# Nanobody Swaps Against an HPt Domain

The target is an HPt domain-containing protein from Mucispirillum: MKVDMETLAKSTGISNIEQLKGFVNDFFTICSKDLARIPQVIEKGDNEALIRHSHNIYGAAYRLRLEDIKQAAACLVRAANNMETEKYDKLYDELAEVFTTSSLDYKETA

The starting binder is a nanobody, numbered straight along its chain: QVQLVESGGGLVQAEGSLRLSCLVSGDVFFIFKMGWYRQAPGKQREFVARIYFSGRTEYADSVRGRFTISKDNSKKTLYLQMGSLQPEDTAVYYCRLDLRRAYWGQGTQVTVSS

In silico complex, binder last:
Amino acid sequence: MKVDMETLAKSTGISNIEQLKGFVNDFFTICSKDLARIPQVIEKGDNEALIRHSHNIYGAAYRLRLEDIKQAAACLVRAANNMETEKYDKLYDELAEVFTTSSLDYKETA
Amino acid sequence: QVQLVESGGGLVQAEGSLRLSCLVSGDVFFIFKMGWYRQAPGKQREFVARIYFSGRTEYADSVRGRFTISKDNSKKTLYLQMGSLQPEDTAVYYCRLDLRRAYWGQGTQVTVSS
């Protein structure tokens, strides 16, 4: 997924590009910690923590209009709310992939 | 930029063991969707093993039970533990990262003598 600062500025309503860059930087830094904890909480069967971490990523991606990350996180949140434990690993892998590729795309353009 | 560097290849007798390493350098948060491929002389490059960030693994039928793929995210290193090696395992082994596109290492030679 491409992270385009001009498009993000329009969609978020944040006209200060340096402030927007700060929010995007914070997103990848903070949410990478949530993402890194998910395998542990799946292993422990801590479904409440799974929902919390995945929803944190979902909400932050939603506010920044990071659509591909938002959609992948939403799939994991929905599976967790429905206790579809057999889907967790694959949905997590899909979220981790889109998160990582988006982070690399952002760093290459910033 | 992402670069992959394999090491650990060499000459080993049949039924022996080797451990290959692949160091990932570059600006990535995680090691995921990485694998090992191999190419014997005159043959096409073939899949050996893959590991995902979740820890899920996949193996080619020819190596299942003999090879173990693993990773160490803190060292940004992918491993392939190869046991019960046979002459048919002789090949150049490549690590691969599947991200936006495939990244390949330079390869490391494994030679299994009978």

Every structure and outcome below is computed, not measured, so real experiments could disagree.

## 1. D27Q, F53H, S54N

Q: Is the D27Q, F53H, S54N variant better, worse, or the same as the parent for binding the target?

A: Worse, by prediction, so the parent stays. In the parent, the binder's Asp27 (CDR1) rests against the target's Lys107. In CDR2, Phe53 packs on the target's Tyr92, while Ser54 touches Asp89 and hydrogen-bonds to Asp93, partly through its backbone. The model settles on no reliable placement for the new side chains. One plausible factor is that His53 is more polar than Phe and suits Tyr92 less well, but the three swaps can't be separated.

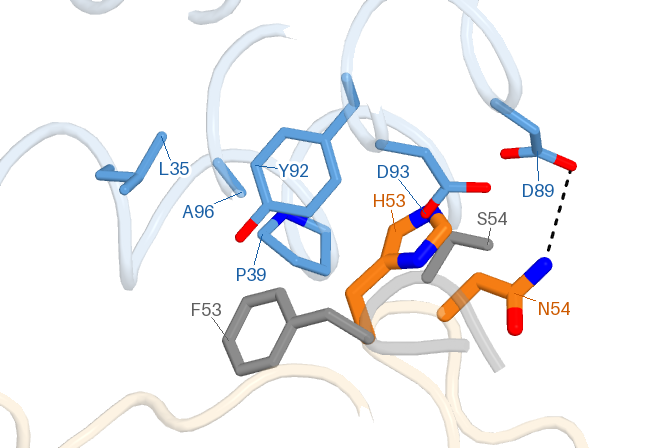
Close-up of F53H and S54N, with the old side chains in gray, the new ones in orange and target residues, including Tyr92, Asp89 and Asp93, in blue. Only one of the repeated predictions is pictured each time, with dashes for its possible hydrogen bonds; the text goes by what most predictions agree on, which may be fewer bonds.

## 2. F29Y, F32Y, Y52D

Q: Might the F29Y, F32Y, Y52D variant be expected to bind the target more poorly?

A: No; predicted binding is about the same, and the parent is kept. Tyr29 in CDR1 still packs on the target's Ser103 and adds hydrogen bonds to Asn25 and Lys107. Tyr32 gives up Ala96 and Thr100 but hydrogen-bonds to Glu97. In CDR2, Tyr52 packs on the target's Asp93, whereas Asp52 sets a like charge near it, and Ser54 loses some of its contacts there. Perhaps the polar gains offset that repulsion.

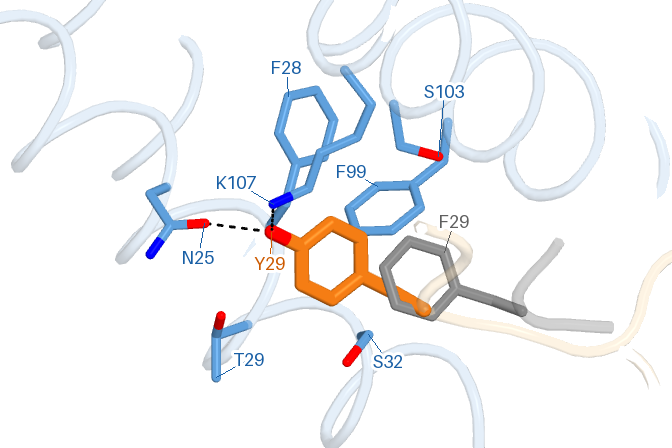
Close-up of F29Y, with target residues including Asn25, Phe99, Ser103 and Lys107.

## 3. D27S, Y52R

Q: Does D27S with Y52R weaken or strengthen the predicted grip of this binder on the target?

A: Neither; the modelled grip is essentially unchanged, and the parent stays. Ser27 still packs on the target's Lys107, as Asp27 does. Arg52 only grazes Asp93, where Tyr52 packs. Elsewhere, the binder's Phe32 loses Glu97 and its Arg56 loses a salt bridge with Asp93. Arg52 brings a positive charge close to that same acidic residue, which may make up for part of the loss.

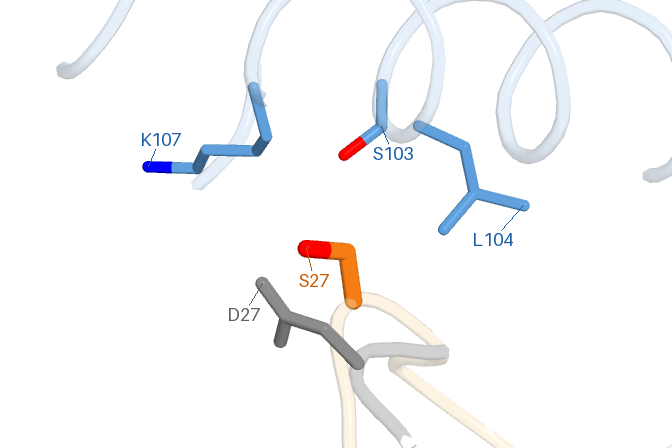
Close-up of D27S, with the target's Ser103, Leu104 and Lys107.

## 4. D27F, K33E, S54K

Q: Is the D27F, K33E, S54K variant worse at binding than the parent?

A: Yes, worse, according to the model, and the parent carries on. Lys33 in CDR1 forms a salt bridge with the target's Glu97, and K33E reverses its charge. D27F replaces an acidic neighbor of the target's Lys107 with a greasy ring, and S54K replaces the small serine beside Asp89 and Asp93. None of the new side chains is placed reliably. Repulsion between Glu33 and Glu97 is a likely contributor, though the other swaps may matter too.

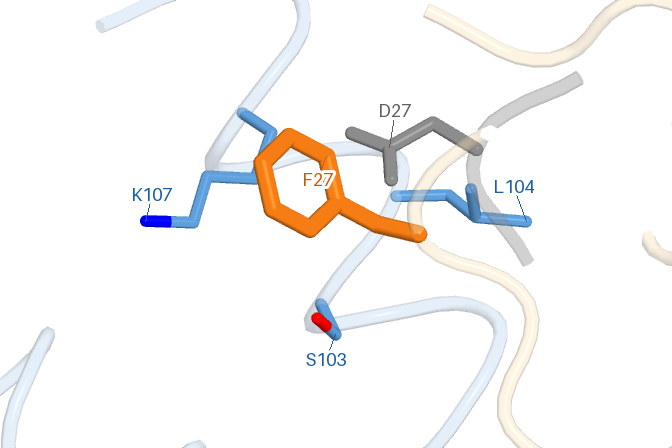
Close-up of D27F, with the target's Ser103, Leu104 and Lys107.

## 5. I31P

Q: Does I31P hurt the binder's predicted binding?

A: No, it helps, and by a large margin. The I31P variant becomes the new parent. Ile31 in CDR1 has no lasting contact with the target, while Pro31 packs on Ala36 and Tyr92. The binder's Phe53 now also reaches Glu97 and Thr100, and Asp27 gains a backbone hydrogen bond to Lys107. Some contacts go: Phe30 leaves Leu35, Phe32 leaves Glu97 and Leu99 leaves Thr101. Proline is stiffer than isoleucine, so it may steady the loop in a useful shape.

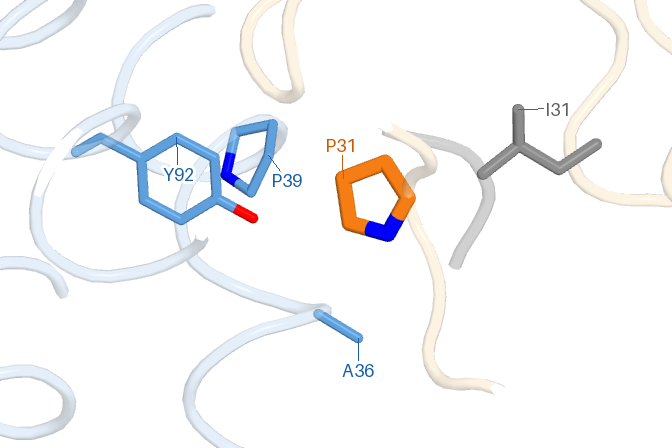
Close-up of I31P, the old binder laid onto the new pose, with the target's Ala36, Pro39 and Tyr92.

## 6. F29V

Q: Does predicted binding survive F29V intact?

A: No, it weakens, so the parent with Pro31 stays. Phe29 in CDR1 packs on the target's Ser32, Phe99, Thr100 and Ser103. Val29 keeps only Phe99 and Thr100, probably because it is smaller. Around it, the binder's Leu99 gains Leu104 and Arg100 gains a salt bridge with Glu108, but Arg101 loses its own link to Glu108 and Asp27 its backbone bond to Lys107.

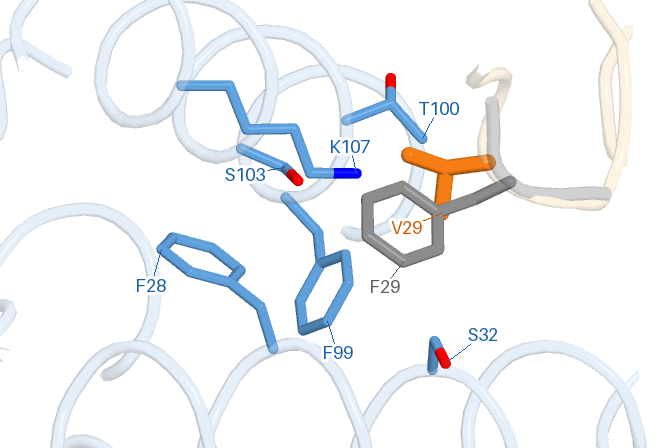
Close-up of F29V, with target residues including Ser32, Phe99, Thr100 and Ser103.

## 7. F30Y, P31L, Y52R

Q: Is the F30Y, P31L, Y52R variant better, worse, or the same as the parent for binding the target?

A: Far worse, by prediction; the parent stays. Pro31 packs on the target's Ala36 and Tyr92, but Leu31 holds neither. Phe30 merely grazes Ala36, and Tyr30 makes no lasting contact. Arg52 still packs on Asp93. The binder's Phe53 loses Glu97 and Thr100, while Arg100 gains a salt bridge with Asp105. Losing the rigid proline may be part of the problem, but the trio doesn't isolate it.

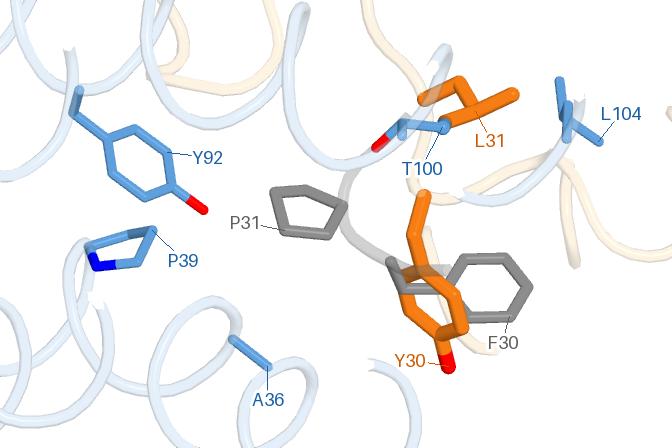
Close-up of F30Y and P31L, with target residues including Ala36, Tyr92 and Thr100.

## 8. F53T, S54I

Q: Might the F53T, S54I variant be expected to bind the target more poorly?

A: Yes, far poorer binding is expected, and the parent is unchanged. In CDR2, Phe53 packs on the target's Tyr92, Ala96, Glu97 and Thr100, and its backbone hydrogen-bonds to Asp93. Beside it, Ser54 touches Asp89 and hydrogen-bonds to Asp93. The model can't place the replacements reliably. Thr53 is much smaller than Phe, and Ile54 has no polar side-chain group to offer Asp93; either change could contribute.

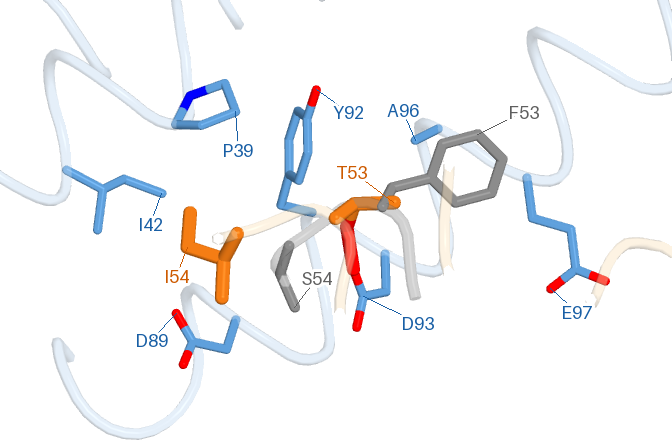
Close-up of F53T and S54I, with target residues including Asp89, Tyr92, Asp93 and Ala96.

## 9. D27N, F32S, A102D

Q: Does the D27N, F32S, A102D set weaken or strengthen the predicted grip of this binder on the target?

A: It strengthens it, and all three swaps are carried into the new parent. The contacts don't explain why. Asp27 has a salt bridge and a backbone hydrogen bond to the target's Lys107, and Asn27 keeps neither. At position 32 in CDR1 and position 102 in CDR3, neither the old nor the new residue holds the target. Elsewhere, the binder's Leu99 gains Thr101 and its Phe29 loses the target's Phe99. Which swap helps remains open.

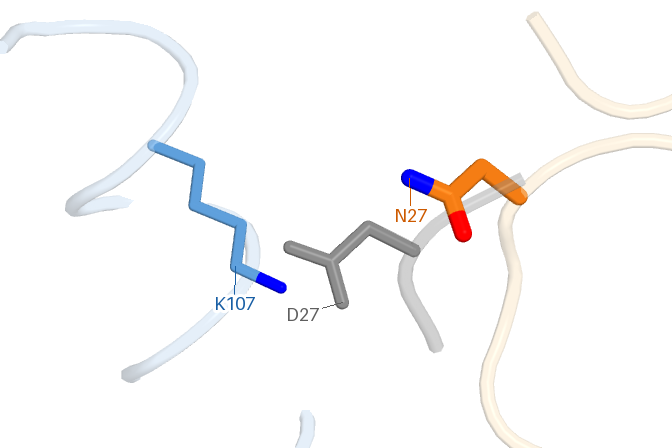
Close-up of D27N, with the target's Lys107.

## 10. F53Y, R56M

Q: Is the F53Y, R56M variant worse at binding than the parent?

A: Yes, far worse in the model, so the parent stays. Tyr53 stays close to its predecessor: it packs on the target's Tyr92, Asp93, Ala96 and Glu97 and keeps the backbone bond to Asp93, losing only Thr100. Met56 still touches Asp89, but the salt bridge from Arg56 to Asp93 is gone. Since Met is uncharged, that loss is a reasonable suspect, though the added hydroxyl on Tyr53 can't be ruled out.

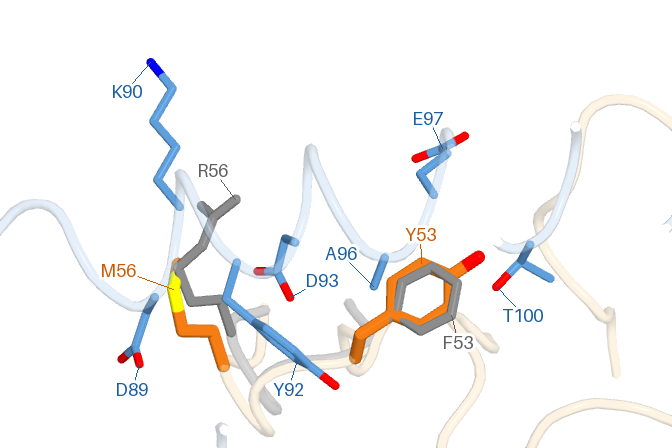
Close-up of F53Y and R56M, with target residues including Asp89, Tyr92, Asp93 and Thr100.

## 11. S54R, R100K

Q: Does S54R with R100K hurt the binder's predicted binding?

A: Yes, it hurts badly, and the parent is kept. Arg54 gains a salt bridge with the target's Asp89 and packs on Pro39, Ile42 and Tyr92, but Ser54's hydrogen bonds to Asp93 disappear. Its CDR2 neighbors suffer too: Tyr52 and the backbone of Phe53 let go of Asp93, and Arg56 leaves Asp89. In CDR3, residue 100 only skims the target before and after. Arginine's bulk probably disturbs the loop, and new contacts elsewhere, such as Val2 on Leu104, don't compensate.

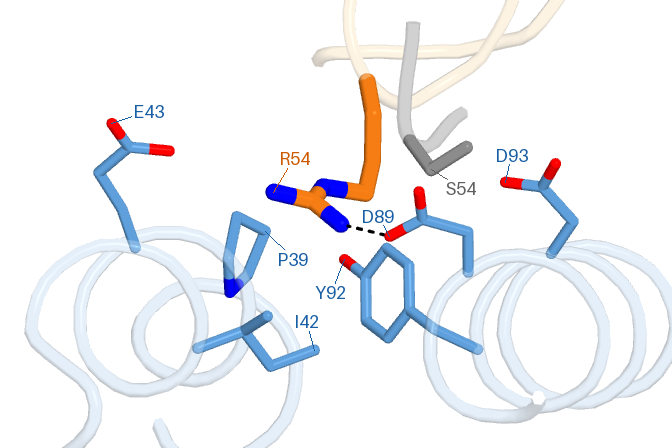
Close-up of S54R, with target residues including Pro39, Ile42, Asp89 and Asp93.

## 12. S54N, R100F

Q: Does predicted binding survive S54N and R100F intact?

A: No, it weakens greatly, and the parent remains. Ser54 touches the target's Asp89 and hydrogen-bonds to Asp93; Arg100 in CDR3 has only light contact with Met1, Glu97 and Thr101. Neither Asn54 nor Phe100 is placed with confidence, so the contacts can't say which swap does the damage. Asn54 is still polar, but it is larger than serine.

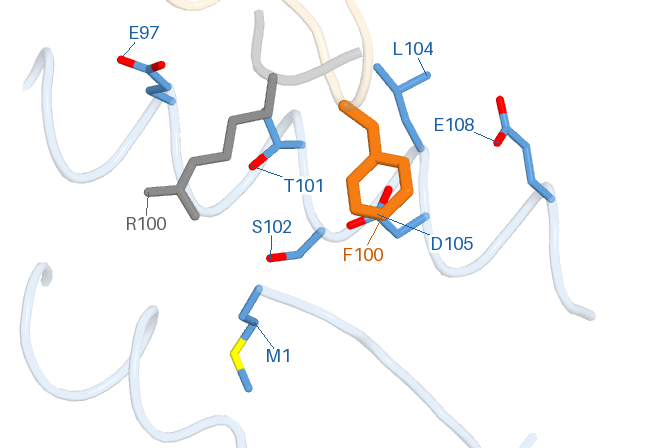
Close-up of R100F, the variant laid onto the earlier design's pose, with target residues including Met1, Glu97, Thr101 and Asp105.

## 13. K33Y, Y52W

Q: Is the K33Y, Y52W variant better, worse, or the same as the parent for binding the target?

A: Far worse, the model predicts, and the parent stays. Tyr33 still meets the target's Glu97, through packing and a hydrogen bond, but it can't replace the salt bridge made by Lys33. Trp52 packs on Asp93 much as Tyr52 does. The binder's Arg100 gains salt bridges with Asp105 and Glu108, while Arg101 loses Asp105 and Arg56 loses Asp89. The missing positive charge at position 33 is a likely cause, though Trp52 may contribute.

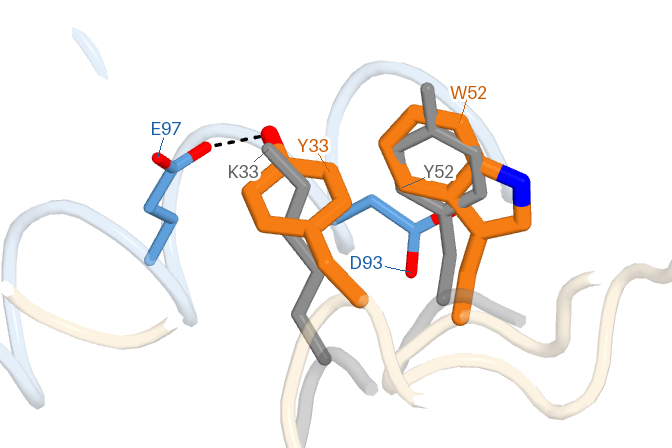
Close-up of K33Y and Y52W, with the target's Asp93 and Glu97.

## 14. Y52H, F53M, Y103D

Q: Might the Y52H, F53M, Y103D variant be expected to bind the target more poorly?

A: Yes, poorer binding is expected, and the parent holds its place. Met53 keeps the target's Ala96 and Thr100 but loses Tyr92, Glu97 and the backbone bond to Asp93. His52 still packs on Asp93. In CDR3, Tyr103 has just a glancing contact with Glu108, and Asp103 has none. Met is greasy but not aromatic, which may explain the poorer fit at Tyr92.

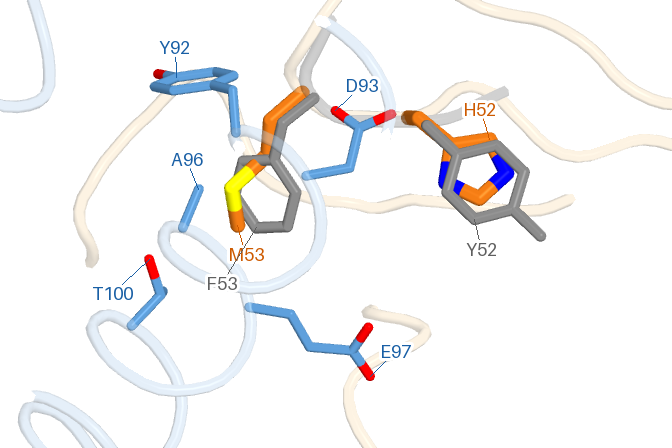
Close-up of F53M and Y52H, with the target's Tyr92, Asp93, Ala96, Glu97 and Thr100.

## 15. F53K

Q: Does F53K weaken or strengthen the predicted grip of this binder on the target?

A: It weakens it by a large margin, and the parent stays. This swap tests position 53 alone. Phe53 packs on the target's Tyr92, Ala96, Glu97 and Thr100, with a backbone hydrogen bond to Asp93. Lys53 has no reliable placement. Although acidic residues lie nearby, a charged, flexible chain is probably a poor substitute for the aromatic ring.

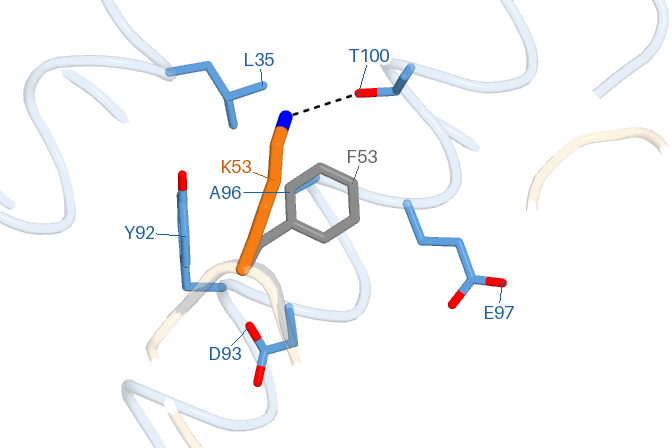
Close-up of F53K, with target residues including Tyr92, Ala96, Glu97 and Thr100.

## 16. P31F, M34V

Q: Is the P31F, M34V variant worse at binding than the parent?

A: Yes, far worse by prediction, and the parent is kept. In this parent, neither Pro31 nor Met34 in CDR1 has a lasting contact with the target, and neither do their replacements. The one recorded loss is indirect: the binder's Phe53 no longer packs on Thr100. That seems too little to explain so large a drop.

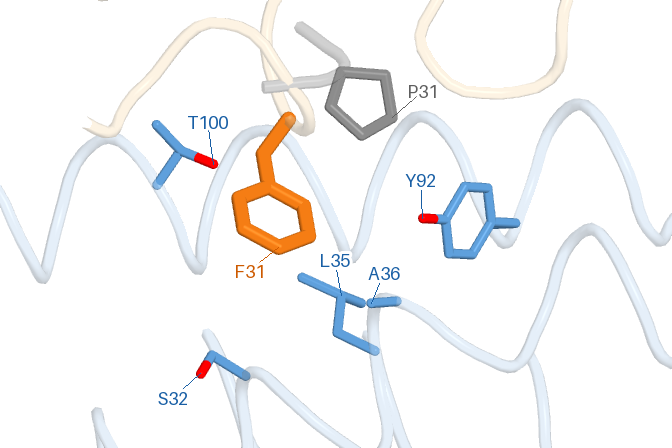
Close-up of P31F, the old binder laid onto the new pose, with target residues including Ser32, Ala36, Tyr92 and Thr100.

## 17. S54H, R56Y

Q: Does S54H with R56Y hurt the binder's predicted binding?

A: Yes, it hurts severely, so the parent stays. His54 keeps Ser54's contacts with the target's Asp89 and Asp93 and adds packing on Tyr92 and Asp93. Tyr56, by contrast, holds nothing, whereas Arg56 packs on Asp89 and forms a salt bridge with Asp93. Phe53 also loses its backbone bond to Asp93. The lost positive charge at position 56 is the likelier cause, but His54 isn't cleared.

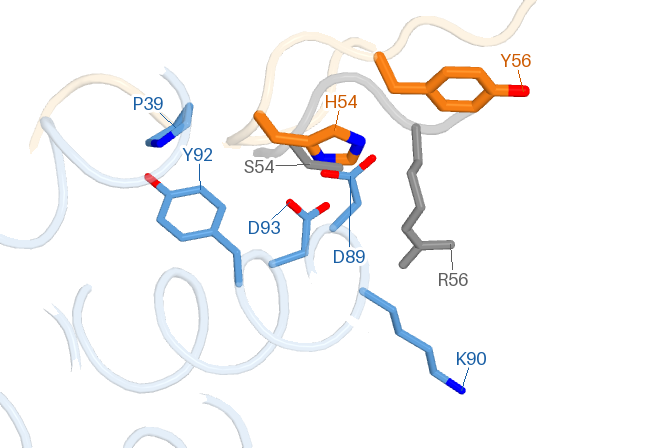
Close-up of S54H and R56Y, with target residues including Asp89, Tyr92 and Asp93.

## 18. K33N

Q: Does predicted binding survive K33N intact?

A: No, it weakens greatly, and the parent stays. Here position 33 changes alone. Lys33 forms a salt bridge with the target's Glu97, and Asn33 scarcely reaches it. The binder's Arg100 picks up salt bridges with Asp105 and Glu108 while Arg101 loses Asp105, yet this doesn't rescue the design. Asn is shorter and uncharged, which probably explains the loss.

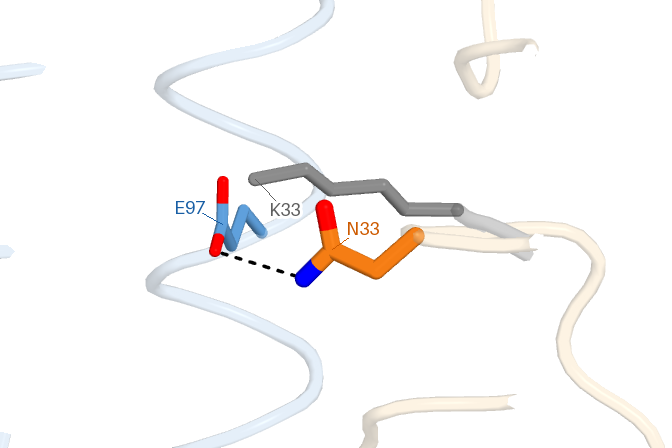
Close-up of K33N, with the target's Glu97.

## 19. F29S, Y103F

Q: Is the F29S, Y103F variant better, worse, or the same as the parent for binding the target?

A: Better, by prediction, and both swaps are carried into the new parent. In this parent, Phe29 no longer has a lasting contact with the target, and Ser29 has none either. Tyr103 only brushes Glu108, and Phe103 lets it go. The contacts therefore don't explain the gain, nor do they show which swap provides it.

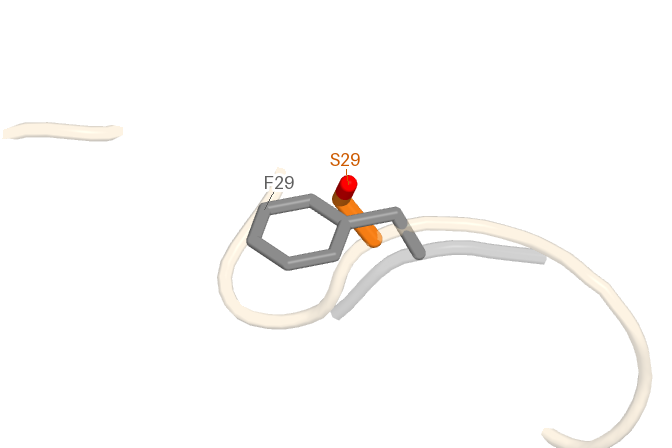
Close-up of F29S, with no target residue close enough to be drawn.

## The final design

The last parent is the overall best, predicted to bind far better than the start. It carries D27N, F29S, I31P, F32S, A102D and Y103F: QVQLVESGGGLVQAEGSLRLSCLVSGNVSFPSKMGWYRQAPGKQREFVARIYFSGRTEYADSVRGRFTISKDNSKKTLYLQMGSLQPEDTAVYYCRLDLRRDFWGQGTQVTVSS

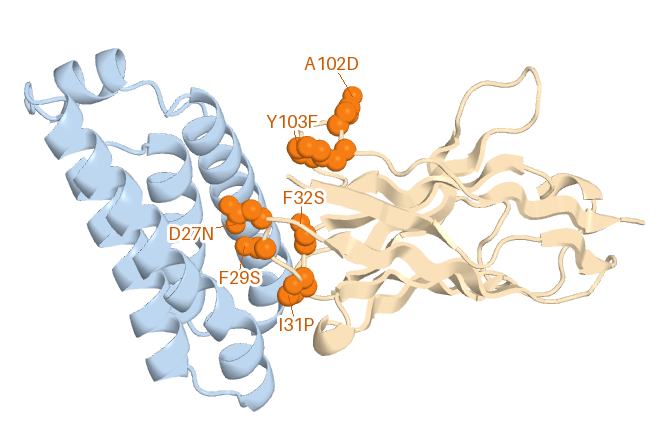
The whole final complex, with the target in pale blue, the binder in pale orange and the side chains that differ from the start as orange spheres.

## What this target wants from a binder

The predictions favor a binder whose CDR2 grips the target's helical, acidic face around Asp89, Tyr92 and Asp93. Position 53 wants a large aromatic: Phe53 packs on Tyr92, Ala96, Glu97 and Thr100, and lysine alone there is very costly. Even tyrosine fares badly, though only alongside R56M. Position 33 wants lysine to pair with Glu97, since asparagine alone loses badly.

Arginine at position 56 and small, polar serine at 54 look worth keeping, because every variant that replaces either is predicted to be worse. Each came with other swaps, however, so the evidence is suggestive. Tyr52 packs on Asp93, but its importance is unclear: some replacements come out about even, others worse, always in company. In CDR3, the final model has Leu99 packing on Glu97 and Thr101, and Arg101 pairing with Asp105 and Glu108. Neither position is tested directly.

Proline at 31 is the clearest gain, and leucine and phoenix-sized aromatics such as phenylalanine do poorly there, each with partners. Positions 27, 29 and 32 can turn polar in the winning combinations, although F29V alone hurts an earlier parent, so context matters.

What to avoid, then, is removing positive charge opposite the acidic residues, shrinking or charging position 53, and crowding position 54. A new contact is no guarantee of a better prediction: several variants gain salt bridges and still lose.